# Fitting a minibinder to a PaaI family thioesterase

How can a small protein grip a surface that is partly oily, partly charged and partly bare backbone? Nonpolar groups benefit from being covered, but every polar group taken out of water needs a new partner. That was the problem posed by our target, a bacterial PaaI family thioesterase, at a site assembled from strands, helices and loops.

Here is the target sequence: MSARVPVEFRGQPEPFFALLGFDIDEVQPDFCRMRLPFRPALRTGGEMVHGGAIASLIDSAGVVAVWSNVPPEITRGATASMTVHYLAAAEGVDLVAEARIVRRGRSVVFVDVTVSSPDGEPVAKGTLVYKLSGGSSRQG

And here is the starting minibinder, 67 residues long: SYVMLFFFRYKGKQYLIVLTYKDGKVSARLFPPGKKSVTIKLELKGPTVREQYEEAKRRFIEYLREQ

A model of the two together, with the target as the first chain:
């Protein structure tokens, strides 16, 4: 009888989620929907949501989607690269990110993320390449 | 306020528990695959995050057994 306590116990503090105010709406295998409620601290010098906040939302939603469906031997991961395309200005509005896995390889995961306003208008899109480690084999 | 994210496996599926600490209270939200999320309020008298997580996990596993 083997113990799996270290992986299950290793809670990950996400102070950045609290700092930016990310709210997880839904998590399913290979999927995450995450909201960023608008606050004045998130804006540029005007009313536009800061591009860095949008990029952070993309990264965070992607990470949750990655971890929604990993084999038990995987214990570590990190974003290896991220590309963000800013499609439209978002002025004083909440944002919704939906992250979906495009391909889940043994050690590398490819993620697409869309960001929209509450009206459904596209605001940004991103892709992540996420590296996994900590296992020598996969068990379902 | 702050949050803690915990992933655990149960009967071959991966689950996320989010603990949210706000105003001296903690709540736990489970994101089960294929189902809507479930939130419970925890009366956390335990001193550690591990104890709080284990309590939330225990209650959610009991919930899952009843489904």
């Amino acid at each position: 009888m083997s113990a799996r306590v270290p992986v299950e116990f290793r809670g990950q503090p996400e102070p950045f989620f609290a700092l930016l105010g990310f709210d997880i709406d839904e998590v399913q295998p290979d999927f995450c929907r995450m909201r960023l409620p608008f606050r004045p601290a998130l804006r540029t010098g005007g009313e536009m949501v800061h591009g860095g906040a949008i990029a952070s939302l993309i990264d965070s939603a992607g990470v949750v989607a990655v971890w929604s469906n990993v084999p038990p031997e995987i214990t570590r991961g990190a974003t290896a690269s991220m590309t963000v395309h800013y499609l439209a200005a978002a002025e004083g509005v909440d944002l919704v990110a939906e992250a979906r896995i495009v391909r889940r390889g043994r050690s590398v995961v490819f993620v697409d993320v869309t960001v929209s306003s509450p009206d459904g208008e596209p605001v940004a899109k991103g892709t992540l390449v996420y590296k996994l480690s900590g296992g020598s084999s996969r068990q379902g | 306020s702050y949050v803690m994210l915990f992933f655990f496996r149960y009967k071959g599926k991966q689950y996320l528990i989010v603990l949210t600490y706000k105003d001296g209270k903690v709540s736990a939200r489970l994101f089960p695959p294929g189902k809507k999320s479930v939130t419970i309020k925890l009366e956390l008298k335990g001193p550690t995050v591990r104890e709080q997580y284990e309590e939330a996990k225990r209650r959610f596993i009991e919930y899952l057994r009843e489904q």

The structures were predicted and every outcome was inferred from them, so nothing here was measured. Each variant was built on the best design so far, which I'll call the reference, and compared with it. Substitutions always refer to the binder.

## 1. P32Q

P32Q ranked about the same as the starting design and was not kept. The binder's loop residue Pro32 had only grazed target Val27 and Gln28. With glutamine there, the backbone at this position formed a hydrogen bond to target Gln28, while elsewhere binder Val3 lost its packing against target Phe17. Notice that a new hydrogen bond need not bring a net gain.

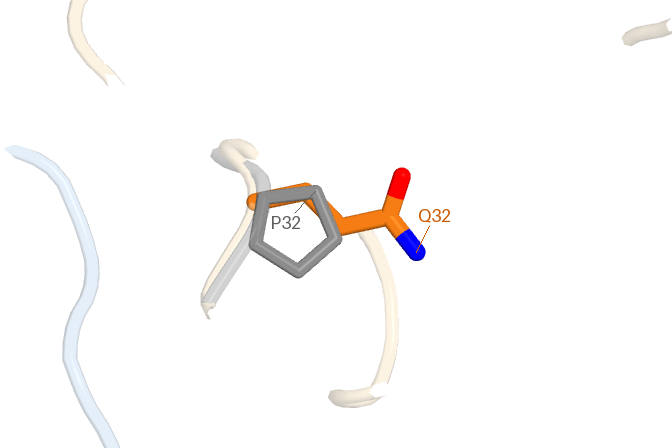
P32Q, with the old side chain gray and the new one orange; target residues, blue in the close-ups, are too distant to appear here. Each close-up shows one of several predicted models, with close polar atoms joined by dashes; the discussion ignores those that don't recur across predictions.

## 2. F7I and R50M

F7I with R50M scored far below the reference. Binder Phe7, on the first strand, had rested against target Trp67, and binder Arg50, on the helix, against target Phe9. The variant could not be placed reliably on the target. Perhaps the shorter isoleucine could not replace an aromatic ring beside tryptophan, but either substitution could have been responsible.

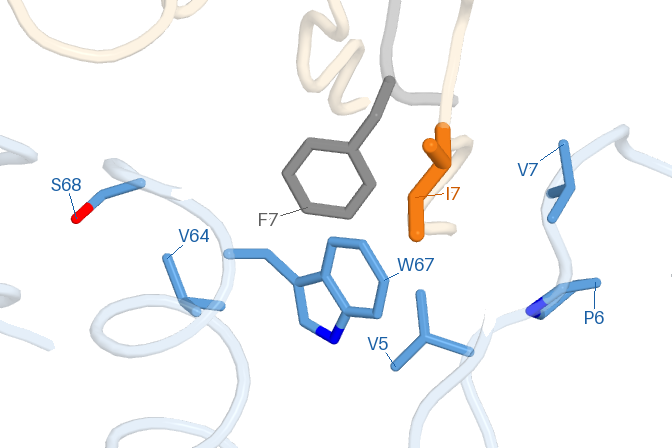
F7I with target Val5, Pro6, Val7, Val64, Trp67 and Ser68.

## 3. F31R and R50E

Predicted binding was far weaker with F31R and R50E, and no convincing complex emerged. Phe31, on the binder's third strand, had lain across target Ile24, Glu26 and Val27, so arginine brought a charge to a largely nonpolar contact. Glutamate, meanwhile, reversed the charge of the residue that had touched target Phe9. Both were plausible liabilities, and this pair did not separate them.

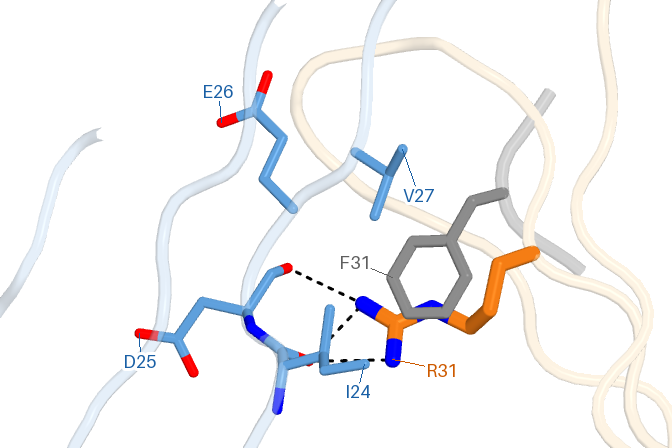
F31R beside target Ile24, Asp25, Glu26 and Val27.

## 4. S1A and Y53R

Combining S1A and Y53R left the ranking essentially unchanged, and the starting design remained the reference. The binder's first residue only brushed target Ala18, whether serine or alanine. On the helix, binder Tyr53 had made glancing contact with target Glu8 and Phe9, whereas arginine packed against target Gly11 and hydrogen-bonded to its backbone. Binder Val3 lost its contact with target Phe17, which may have offset that gain.

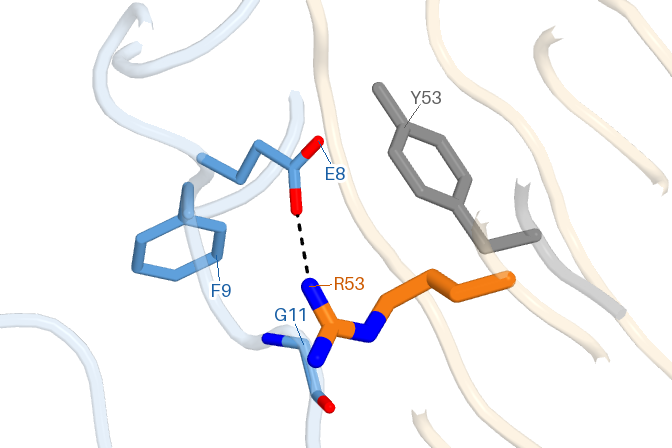
Y53R near target Glu8, Phe9 and Gly11.

## 5. F6A and P32Q

The variant carrying F6A and P32Q ranked better and became the reference. Binder Phe6 had packed against target Gly11, while the much smaller alanine just skimmed target Phe9. The backbone of binder Gln32 again bonded to target Gln28.

Since P32Q alone had made little difference, the comparison pointed to F6A, by itself or in concert with the glutamine. Why would less side chain help? One possibility is that the bulky ring had kept the first strand from settling comfortably against the target.

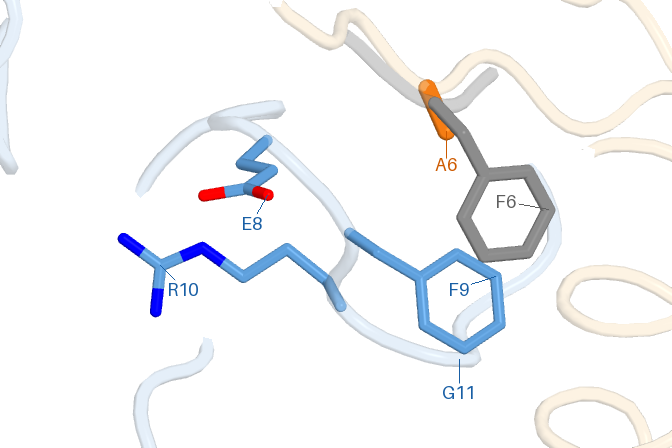
F6A alongside target Glu8, Phe9, Arg10 and Gly11.

## 6. Y2N and F7P

Y2N together with F7P scored below the new reference. Binder Tyr2 had packed against target Pro13, and asparagine reached Glu14 and Pro15 as well. Proline kept the contact that binder Phe7 had made with target Trp67 and added Val70.

But the whole binder shifted. It gained contacts, including a backbone hydrogen bond from its Ser1 to target Ala18, yet its Leu5 left target Glu14 and Phe17, and its Gln14 lost a hydrogen bond to the backbone of target Trp67. Proline generally fits strands poorly and may have driven the movement, although Y2N could have contributed.

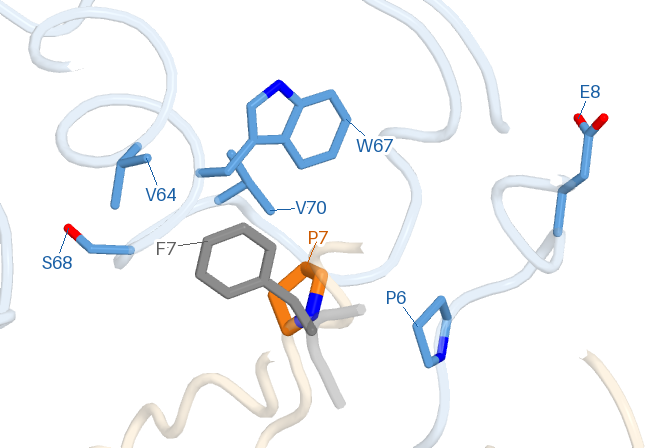
F7P among target Pro6, Glu8, Val64, Trp67, Ser68 and Val70.

## 7. L5F and P33L

With L5F and P33L, predicted binding was weaker. Binder Leu5 had touched target Glu14 and Phe17, and phenylalanine met Phe17 and Val64 instead. In the loop, leucine preserved binder Pro33's contact with target Pro29 and extended to Val27.

Other contacts appeared, among them a salt bridge from binder Arg29 to target Asp23. However, that arginine lost its hydrogen bond to the backbone of target Asp25, and binder Phe31 came off target Glu26 and Val27. One or both larger side chains may have disturbed a fit that was worth more than the additions.

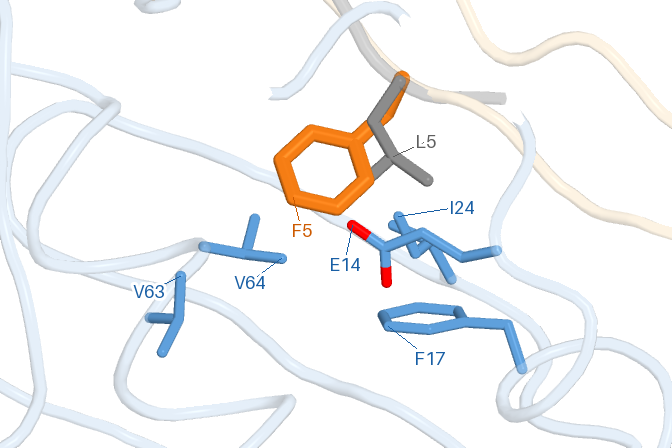
L5F with target Glu14, Phe17, Ile24, Val63 and Val64.

## 8. R65K

R65K scored about level with the reference and was set aside. Neither arginine nor lysine made lasting contact with the target from this spot on the binder's helix, and the positive charge was preserved.

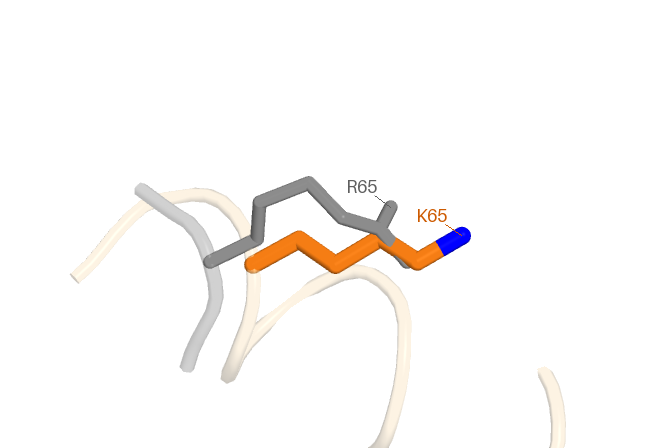
R65K, with no target residue near enough to be drawn.

## 9. M4Y and K41E

M4Y paired with K41E scored above the reference, and both were carried forward. Binder Met4 had lain against target Phe9, Gly11, Gln12 and Pro13, and tyrosine retained all but Phe9. Further along the strand, backbone hydrogen bonds now joined binder Leu5 to target Gln12 and binder Phe7 to target Phe9, with the phenylalanines also packing together.

This is how strands pair, each satisfying the other's amides and carbonyls. The flat tyrosine ring may have encouraged that alignment. Binder position 41 stayed off the interface as lysine or glutamate, making M4Y the likelier cause, but the charge reversal was never tested separately.

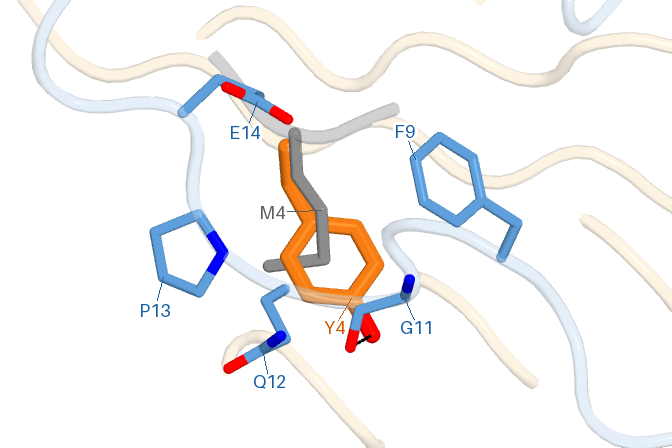
M4Y beside target Phe9, Gly11, Gln12, Pro13 and Glu14.

## 10. S1N and F31L

S1N with F31L ranked far worse, and the prediction gave no dependable binding arrangement. Binder Ser1 had scarcely reached target Ala18, whereas binder Phe31 had covered target Ile24, Glu26 and Val27. Suspicion therefore fell on F31L, though it was not isolated. Leucine is hydrophobic too, but may have lacked the breadth this patch needed.

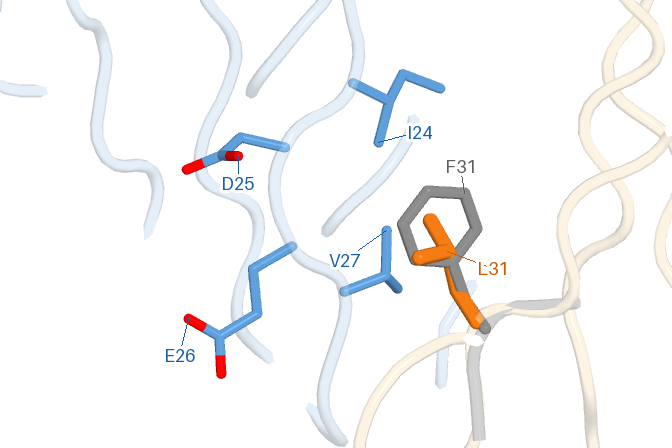
F31L, with the variant laid onto the earlier design's pose, beside target Ile24, Asp25, Glu26 and Val27.

## 11. L5Y and P33F

L5Y and P33F together made predicted binding far weaker. Binder Leu5 had paired its backbone with target Gln12 and packed against Glu14 and Phe17, while binder Pro33 had sat against target Pro29. The variant's placement was too uncertain to reveal new contacts. Both attempts to enlarge these two positions had now lost ground, which suggested crowding without telling us at which one.

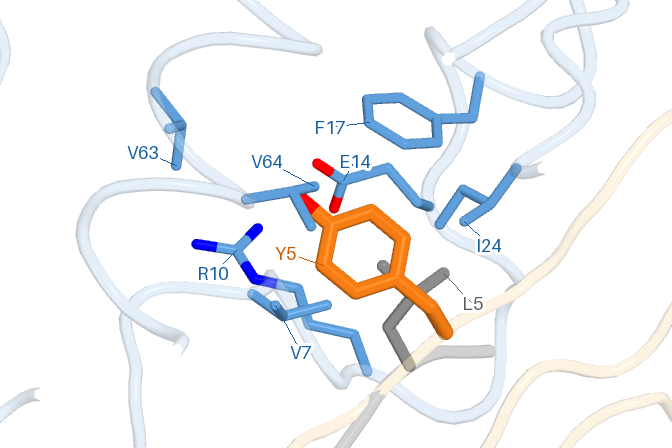
L5Y amid target residues including Glu14, Phe17, Ile24 and Val64.

## 12. Q14I

Q14I ranked far better and took over as the reference. Gln14, on the binder's second strand, had hydrogen-bonded to the backbone of target Trp67. Isoleucine gave up that bond and packed against target Phe9, Ser68 and Asn69. The first strand gained too: binder Leu5 reached target Ile24, and binder Phe7 added both packing and a backbone hydrogen bond with target Arg10.

Here the credit belonged to a single substitution. Isoleucine is nonpolar and favors strand conformations, so it probably suited the neighboring target phenylalanine while steadying the binder's sheet. The glutamine's hydrogen bond may hardly have repaid the cost of taking its amide out of water.

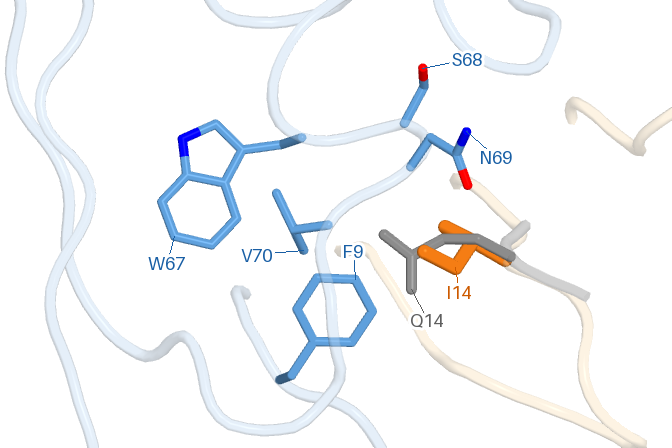
Q14I with target Phe9, Trp67, Ser68, Asn69 and Val70.

## 13. S27T and Q52D

Predicted binding hardly changed with S27T and Q52D, so neither was retained. These binder positions, on the third strand and the helix, had no persistent target contact before or after. Target Glu8 did change partners, losing a hydrogen bond from binder Tyr53 and a salt bridge with Lys57. It gained a salt bridge with binder Arg50 but came near the like charge of Glu54. Apparently that exchange cost little overall.

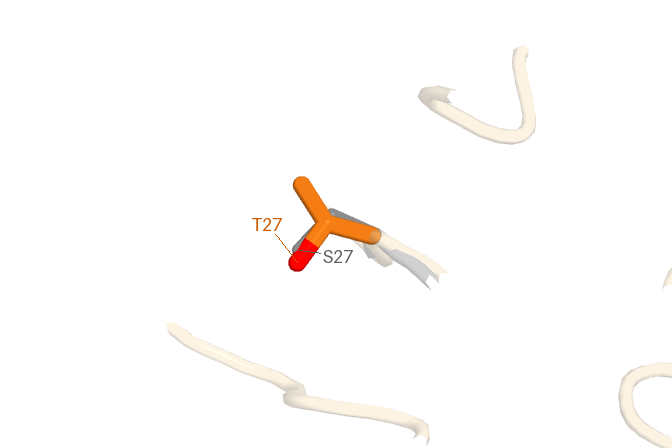
S27T, with no target residue within drawing range.

## 14. K35H

K35H ranked worse than the reference. The backbone of binder Lys35 had hydrogen-bonded to target Gln28, but histidine left only a faint contact there, and binder Leu5 also lost its packing with target Ile24. A side chain can influence the shape of its loop, which may explain how replacing it broke a bond made by the backbone.

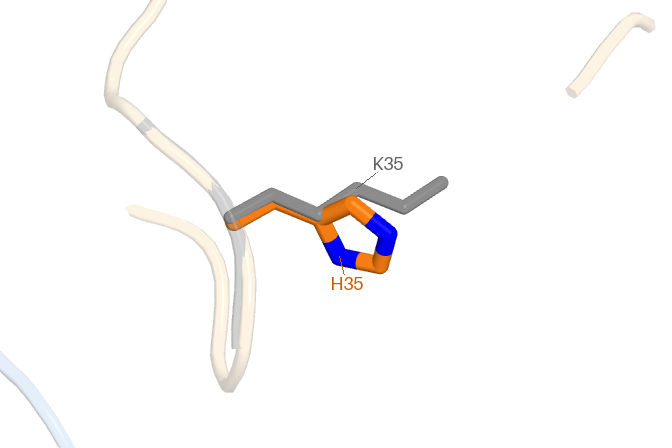
K35H, with no target residue close enough to show.

## 15. L44Y

L44Y roughly tied with the reference, which stayed in place. This binder loop position made no sustained contact with the target as leucine or tyrosine, so the new ring and hydroxyl apparently had nothing to engage.

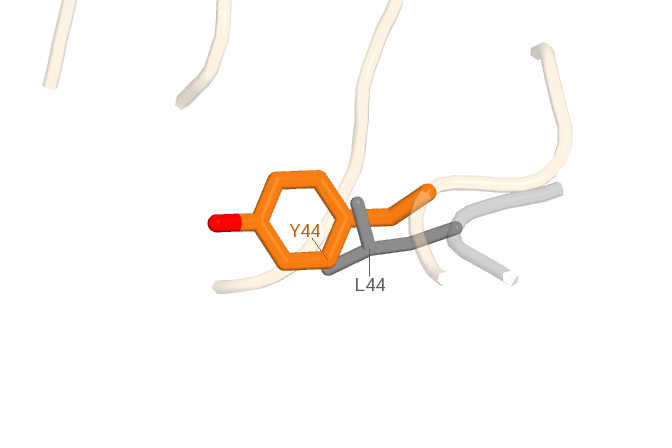
L44Y, with the target too far away to be drawn.

## 16. Y4P

Y4P scored far below the reference. Binder Tyr4 had covered target Gly11, Gln12 and Pro13, but the binder moved and proline landed against target Glu14 and Phe17. The backbone hydrogen bonds from binder Val3 to target Glu14 and from binder Leu5 to target Gln12 disappeared, as did Val3's packing against target Phe17.

New contacts from binder Ile14 to target Val70 and binder Val49 to target Gly11 did not compensate. Proline has no amide hydrogen and restricts backbone rotation, so it probably distorted the strand where pairing was needed.

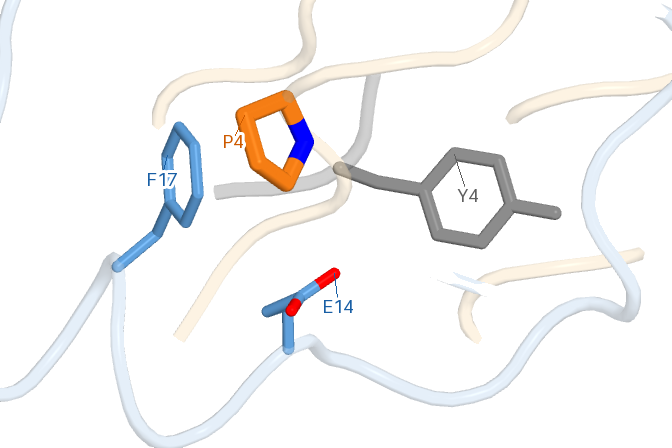
Y4P, with the old binder laid onto the new pose, near target Glu14 and Phe17.

## 17. F31T

With F31T, predicted binding was far weaker. The binder's ring over target Ile24, Glu26 and Val27 was gone, and no trustworthy placement remained. This time position 31 had changed alone. Threonine is small and partly polar, and together with the arginine and leucine variants, its result suggested a need for a broad aromatic face.

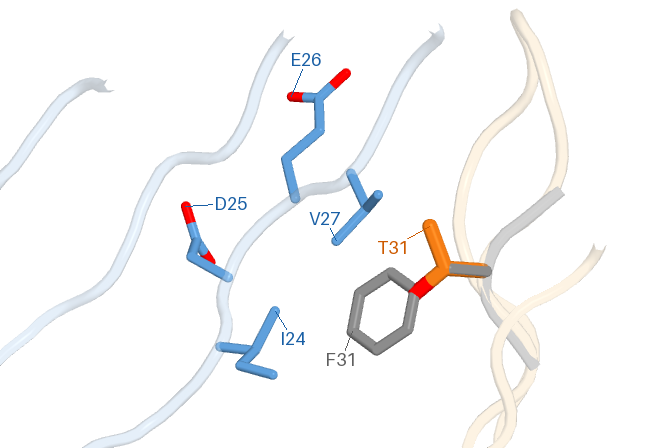
F31T, with the variant superimposed on the earlier design's pose, next to target Ile24, Asp25, Glu26 and Val27.

## The resulting design and the target's preferences

The best design was variant 12, which carried M4Y, F6A, Q14I, P32Q and K41E. It ranked far better than the start, and its interface was predicted with confidence.

Here is its sequence: SYVYLAFFRYKGKIYLIVLTYKDGKVSARLFQPGKKSVTIELELKGPTVREQYEEAKRRFIEYLREQ

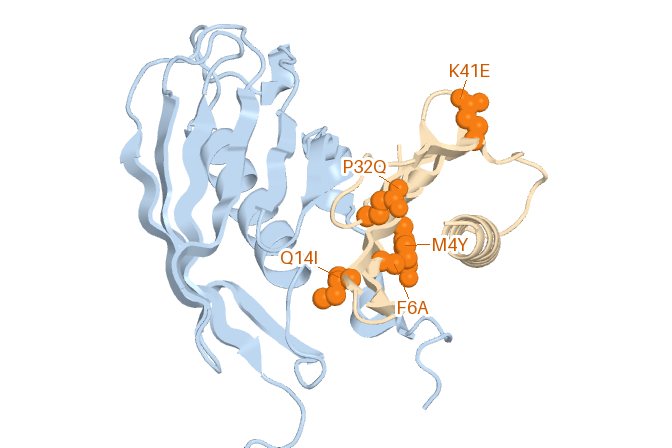
The whole final complex, with the target pale blue, the binder pale orange and the side chains that differ from the start as orange spheres.

So what did this target want? The predictions favored a binder strand paired along the target's N-terminal stretch. Backbone hydrogen bonds linked binder Val3 to target Glu14, Leu5 to target Gln12, Phe7 to target Phe9 and Arg10, and Arg9 to target Val7, continuing from the loop residue Lys11 to target Ala3. The favored strand carried tyrosine at position 4, leucine at 5, a small alanine at 6 and phenylalanine at 7, though that evidence came mostly from paired substitutions.

The clearest side-chain preferences were for nonpolar isoleucine at binder position 14, against target Phe9, Ser68 and Asn69, and aromatic phenylalanine at 31, over target Ile24, Glu26 and Val27. The adjoining binder loop offered backbone hydrogen bonds to target Gln28 and fared better with lysine than histidine at 35.

Substitutions confined to positions off the interface made little difference. The predictions favored keeping proline out of the pairing strand, avoiding added bulk at binder positions 5 and 33 together, and leaving the aromatic ring at 31 in place.